Designing a minibinder for Ehrlichia ribosome-binding factor A

The target is ribosome-binding factor A from Ehrlichia: MIYKSESFRNLKVASVLNRAISRVLMQDICLFNSHITISKVEVSSDIRDATVFVIISQECSDKEALIKELNDSSYFIRKAIFSYVDLRYIPRLYFKLDYCFDNLVRVNQILESK

The starting binder is: SAEAIVNVIRQMLRNGFSKERIIDALRDVTRRMEHEPRIAEILREAVRRLENGESVEDTAQKFAEAMRRLGSGSIRIAYMLNQWMQANQ

Co-folded model of the target and the binder:
Amino acid sequence: MIYKSESFRNLKVASVLNRAISRVLMQDICLFNSHITISKVEVSSDIRDATVFVIISQECSDKEALIKELNDSSYFIRKAIFSYVDLRYIPRLYFKLDYCFDNLVRVNQILESK
Amino acid sequence: SAEAIVNVIRQMLRNGFSKERIIDALRDVTRRMEHEPRIAEILREAVRRLENGESVEDTAQKFAEAMRRLGSGSIRIAYMLNQWMQANQ
Repeated sequence: MIYKSESFRNLKVASVLNRAISRVLMQDICLFNSHITISKVEVSSDIRDATVFVIISQECSDKEALIKELNDSSYFIRKAIFSYVDLRYIPRLYFKLDYCFDNLVRVNQILESK
Repeated sequence: SAEAIVNVIRQMLRNGFSKERIIDALRDVTRRMEHEPRIAEILREAVRRLENGESVEDTAQKFAEAMRRLGSGSIRIAYMLNQWMQANQ
């Protein structure tokens, strides 16, 4: 099993990042009344990049604008994480919408159509 | 997005910061944003509104709306204001 140690390390980094990024968004950027939730974090095999999937409430009128702002601020978010994690290197952060909930709503609408 | 700015300013009020100290925070962030003149001007307008007697809450809402129209920078400003608040408690 030549992947086990890297796989466990990547999963641990993803879990650490999930918790730290959630804390930064809520406490340090003050998005605590925001309609945003981190659904998962995926870390690249070399731990240089991390994709942060977010669910944004349907009450938000422009989810893509929020994602763009998060990505434009990814450098500042990455710096804020340093105070919450014990990692030698924090991956670059890329924020993406998690469409899982939206996909489920679209499937239900198709099944209910007349 | 710009909701972060309103949230941090409300947190400053909850933590007992006076209008004068909130002005000090906004001036510090303005100096840090001088390389982005459109953001710096929005920040200067927020300071002017507070100095002219407008309430912190009304100013925060108008500040956030101006930043929403600009379309970028709200997260960075909220972060800088929060850092200032924690350093000056």

Every structure and every effect on binding here comes from a computer's assessment of the interface, and none is measured.

Does G73E+A78V+Y79P improve or worsen binding? It is predicted to worsen it, so the starting design remains the incumbent. Binder Y79, in helix 5, rests against target D28, I29 and A80, while neighbouring A78 and loop residue G73 only graze the target. The variant cannot be placed reliably. Proline removes the ring and tends to break helices, making it the likeliest culprit.

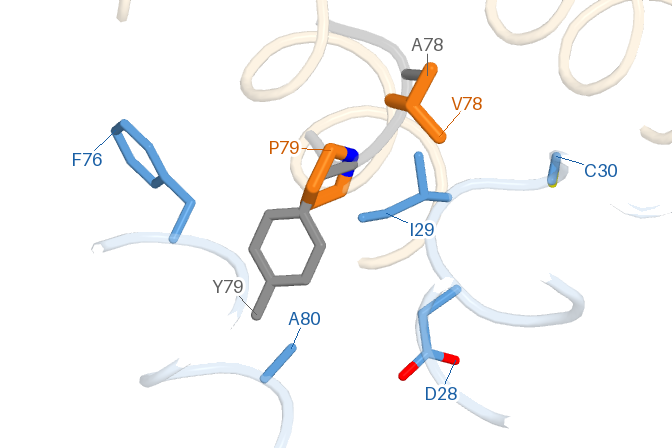
Y79P+A78V laid onto the incumbent's pose near target D28, I29 and A80, with old side chains gray, new ones orange and target residues blue. Dashes in these pictures mark polar contacts in a single prediction; the discussion ignores those that don't recur across predictions.

On a budget that covers only improvements, does S74A+Y79F+Q83E qualify? It does: predicted binding rises greatly, and this becomes the incumbent. All three mutations lie in helix 5, and the binder shifts on the target. F79 leaves target D28 and settles among V24, I29, S73, F76, I77 and A80, a mostly nonpolar pocket that plausibly prefers a ring without a hydroxyl. Where Q83 has no lasting partner, E83 meets target F76 and forms a salt bridge with target K79. Binder position 74 keeps its backbone hydrogen bond to target E69. No mutation can be credited alone.

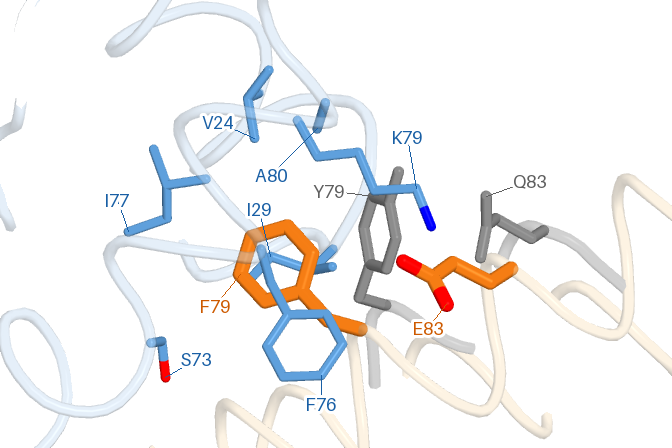
Y79F+Q83E with target V24, I29, F76, I77 and K79.

Is binding gained or reduced with I75A+F79W? Sharply reduced, the prediction says. The incumbent's I75, in helix 5, lies against target E69 and makes a backbone hydrogen bond with it, while F79 fills the pocket. The variant has no dependable placement. Tryptophan may be too bulky, alanine too small, or both.

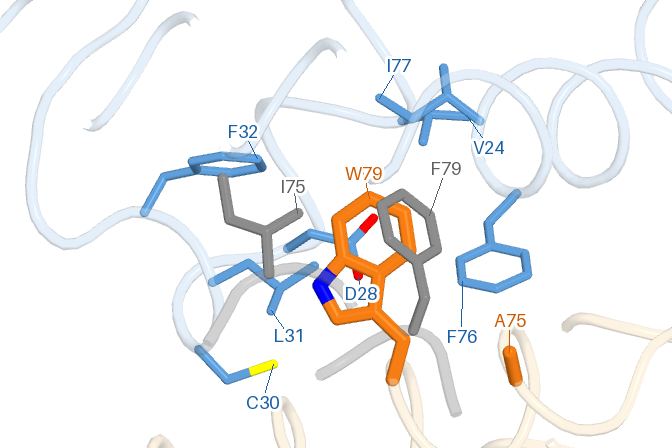
I75A+F79W with target V24, L31, F76 and I77.

Does I75T+A78Y help or hurt? It hurts modelled binding. Binder T75 hydrogen-bonds to target E69 and touches L31 and F32, while Y78 trades alanine's contact with target I29 for D28, L31 and a hydrogen bond to Q27. The binder moves, making new bonds through S1 but losing those from S1 to target E69 and from N7 to the target's C30 backbone. Accommodating tyrosine may cost more than the new contacts return.

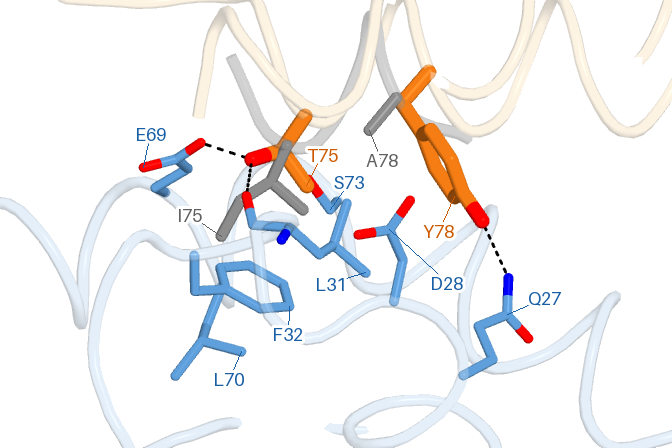
I75T+A78Y with target Q27, D28, L31 and E69.

If only stronger binders are worth making, is E3W+R76I+A78W one of them? No, computed binding falls steeply. In the incumbent, E3 of helix 1 hydrogen-bonds to the backbone of target N33 and S34, R76 of helix 5 lies along target D72, S73 and F76, and A78 touches target I29. The variant finds no convincing fit, perhaps because it sheds polar groups while adding large rings.

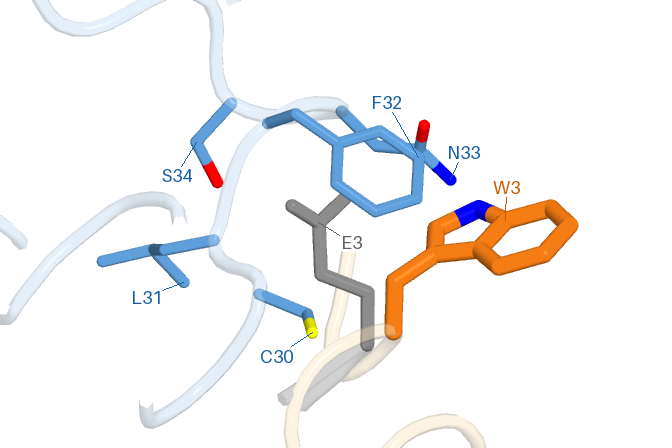
E3W laid onto the incumbent's pose beside target L31, N33 and S34.

Is binding gained or lost with R76E+A78P? Much is predicted to be lost, and the bound arrangement becomes uncertain. Glutamate would replace a positive charge with a negative one beside target D72, and proline could distort helix 5 where it meets target I29. Either might explain the drop.

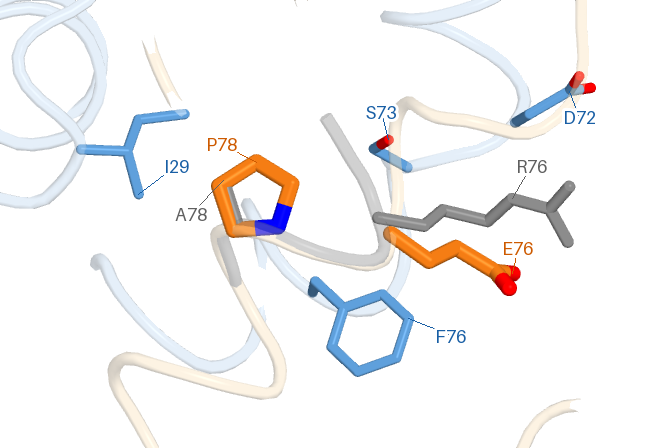
R76E+A78P laid onto the incumbent's pose beside target I29, D72 and F76.

Does E3M+F79V+E83Q improve or worsen binding? Neither; it looks neutral in the model, and the incumbent stays. Binder M3 loses glutamate's contacts, V79 reaches only target I29 and F76, and Q83 gives up the salt bridge and touches target A80. New contacts elsewhere may compensate: binder A4 with target I29, binder I75 with target S73, and binder Q11 with the target's D28 backbone.

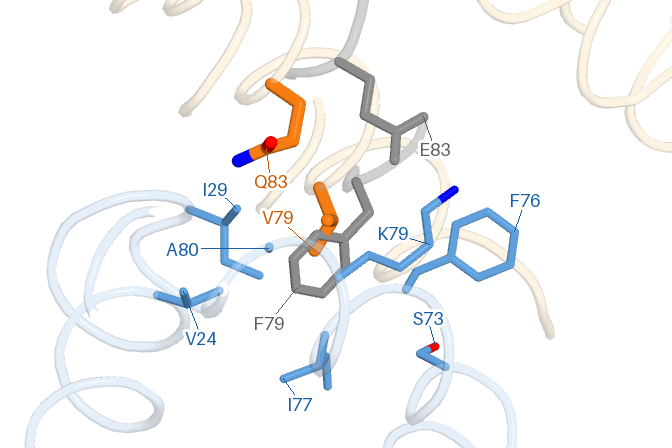
F79V+E83Q with target I29, F76, K79 and A80.

Does G73S+R76L+E83L qualify as an improvement? It does not; expected binding drops a long way, with no reliable placement. Binder G73 only skims target E69, so the likelier causes are losing R76 beside target D72 and losing the salt bridge from E83 to target K79. The previous round shows, though, that the bridge can sometimes be spared.

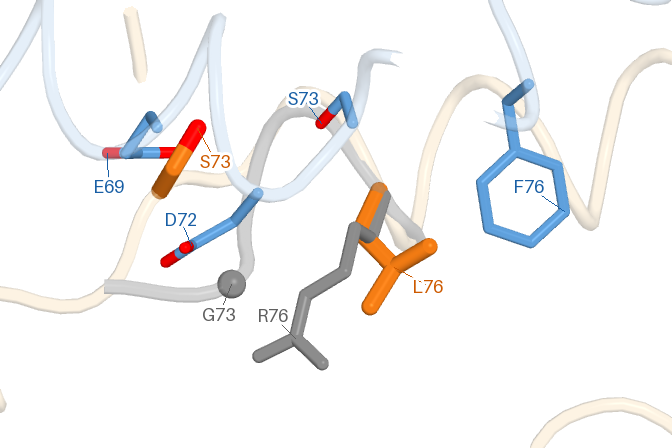
G73S+R76L laid onto the incumbent's pose near target E69, D72 and F76.

Is binding gained or reduced with S1N+G71Y? Reduced, by prediction. Both are binder loop positions. S1 hydrogen-bonds to target E69, whereas N1 merely brushes target L31, and Y71 stays as marginal to E69 as glycine. Binder E3 also loses its packing against target N33. These losses at the edge may account for the result.

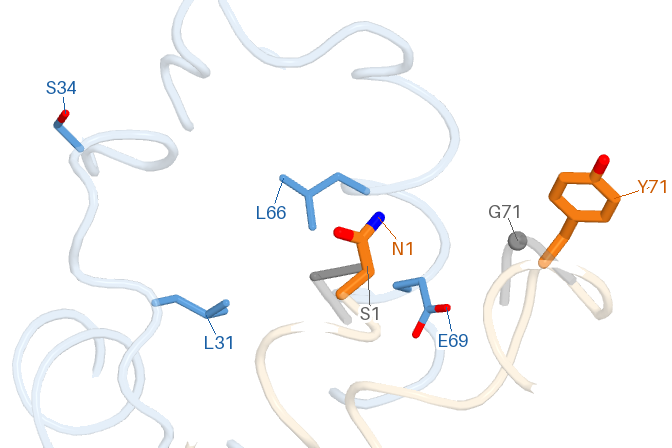
S1N+G71Y with target L31, S34, L66 and E69.

Does S1G+A4S strengthen or weaken binding? Neither, as computed, so it is not kept. Binder G1 loses the hydrogen bond to target E69, while position 4 in helix 1 goes from glancing contact to a hydrogen bond with the target's I29 backbone. One bond may offset the other.

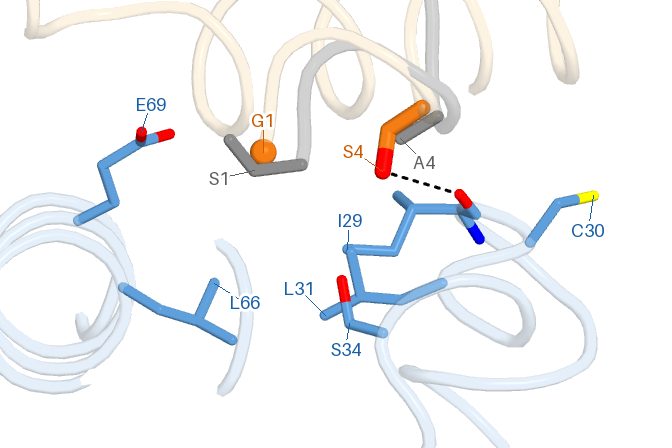
S1G+A4S with target I29, L31 and E69.

With funds only for improvements, does Q11M+F63L qualify? Yes, predicted binding goes up, giving a new incumbent. In helix 1, binder Q11 has no stable partner, but M11 lies against target C30, a reasonable nonpolar match. Binder A4 also closes on target L31. Position 63, in helix 4, has no steady contact before or after, though an indirect contribution is possible.

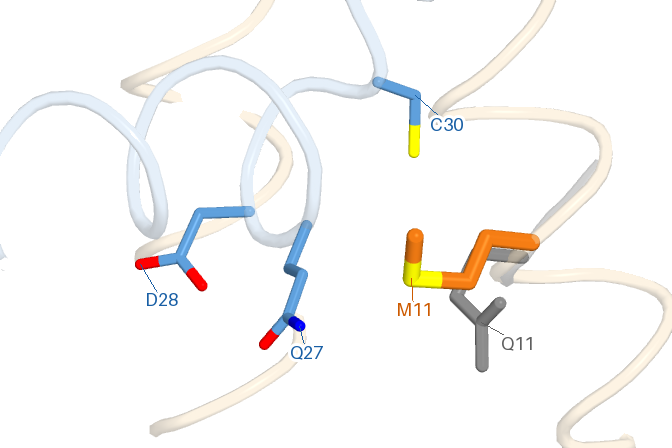
Q11M with target Q27, D28 and C30.

Is binding gained or reduced with M11Q+N82R+W84Y? Gained, in the model, and all three mutations carry forward. Binder N82, in helix 5, simply touches target D28; R82 adds a salt bridge and a hydrogen bond to its backbone. The restored Q11 exchanges target C30 for a bond to that same backbone. Binder position 84 stays off the interface, and A78 loses target I29. The polar network around D28 probably drives the gain, although no mutation is isolated.

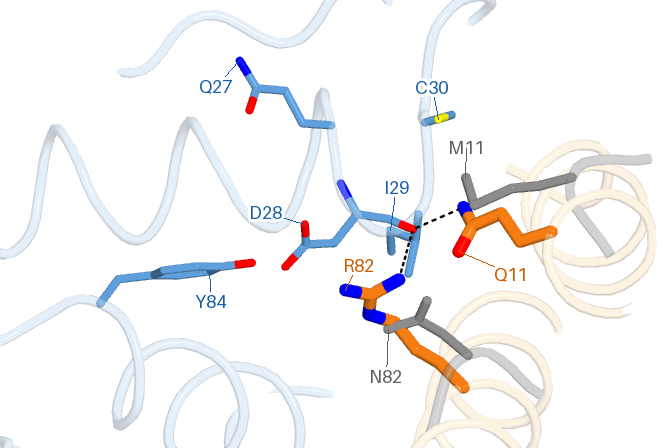
M11Q+N82R with target Q27, D28, I29 and C30.

Does F79H+R82K improve or worsen binding? It is predicted to worsen it severely, leaving no trustworthy arrangement. Histidine puts a polar ring where binder F79 meets target V24, I29 and I77, and lysine has fewer hydrogen-bonding options than arginine for holding target D28. Both could contribute.

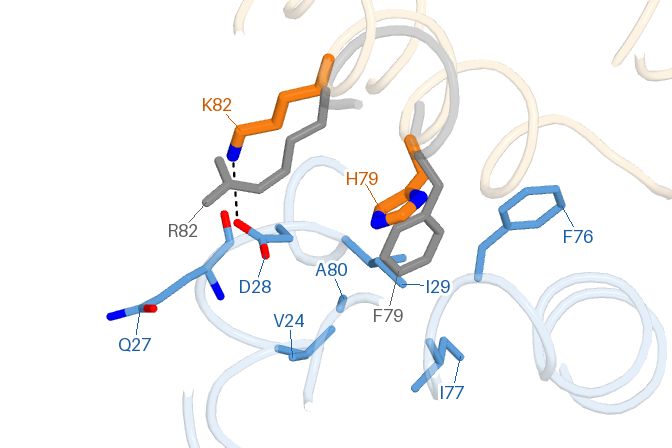
F79H+R82K with target V24, D28, I29 and F76.

Would E3L+R32L+I75K earn a place among the improvements? No, modelled binding goes far down, and the binder's position is unresolved. The incumbent's E3 touches target N33, R32 in helix 2 hardly reaches target F76, and I75 sits against target L31, E69 and S73. Although E69 offers an opposite charge, lysine may be poorly suited to that partly nonpolar spot.

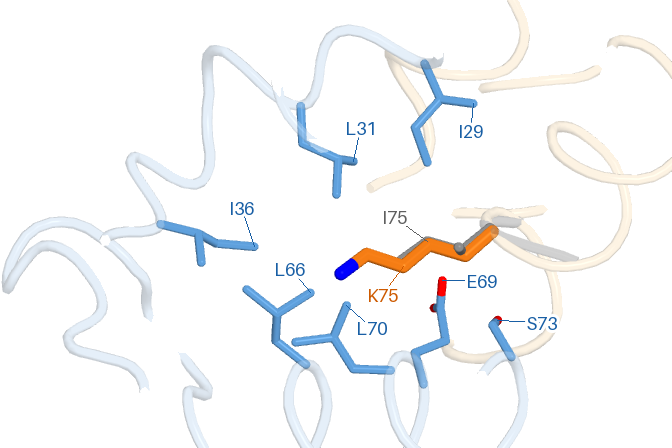
I75K laid onto the incumbent's pose among target L31, E69, L70 and S73.

Is binding gained or reduced with T30V+I75L+R82K? Neither; the prediction is about level, and the incumbent holds. Binder L75 keeps isoleucine's contacts and adds target L70. K82 still touches target D28 but loses the salt bridge and hydrogen bond, and position 30 in helix 2 remains uninvolved. Lysine being tolerated here points to histidine as the main problem in F79H+R82K, unless the other mutations mask a cost.

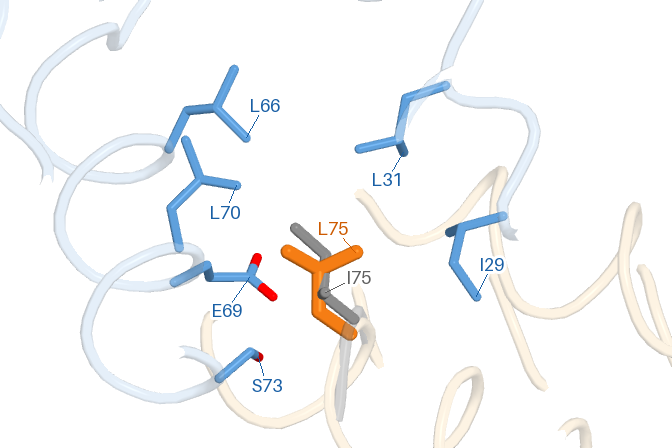
I75L with target L31, E69, L70 and S73.

Does I75H+R82N+E83F help or hurt? It hurts computed binding greatly, and no reliable complex emerges. The mutations remove the binder charges that pair with target D28 and K79 and put a polar ring near target L31. Losses that are bearable in separate rounds may be too much together.

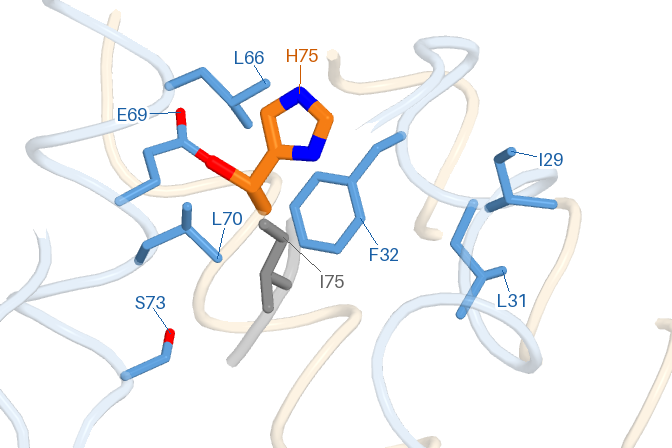
I75H with target L31, F32, E69 and S73.

The best design overall, predicted to bind far better than the start, carries F63L+S74A+Y79F+N82R+Q83E+W84Y: SAEAIVNVIRQMLRNGFSKERIIDALRDVTRRMEHEPRIAEILREAVRRLENGESVEDTAQKLAEAMRRLGSGAIRIAFMLREYMQANQ

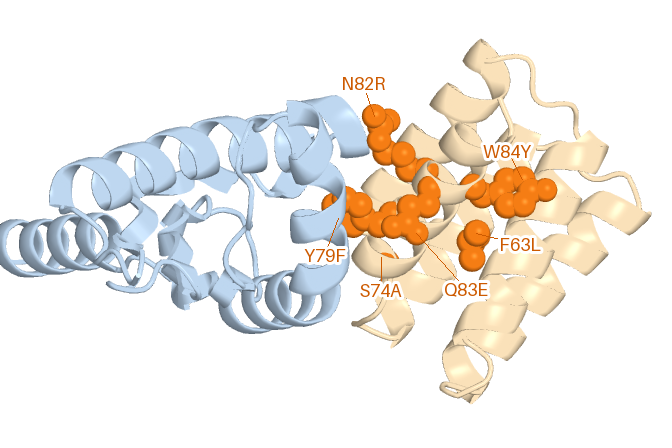
The final complex, with the target pale blue, the binder pale orange and side chains that differ from the start as orange spheres.

The predictions favor a binder whose helix 5 offers a nonpolar centre with charged flanks. Phenylalanine at 79 suits the pocket formed by target V24, I29, F76 and I77, though valine is tolerated in one combination. Position 75 does best with isoleucine or leucine against target L31 and E69. Around these, the favored residues are R76 beside target D72, R82 paired with target D28, and E83 paired with target K79. Helix 1 adds small nonpolar A4 and V8 against target I29, while its N7 and Q11 hydrogen-bond to the target backbone at C30 and D28.

The predictions disfavor variants with proline in helix 5, large rings at binder position 78, tryptophan or histidine at 79, small or polar residues at 75, or a replacement for R76. Each of these appears only alongside other mutations, so the individual warnings are inferences.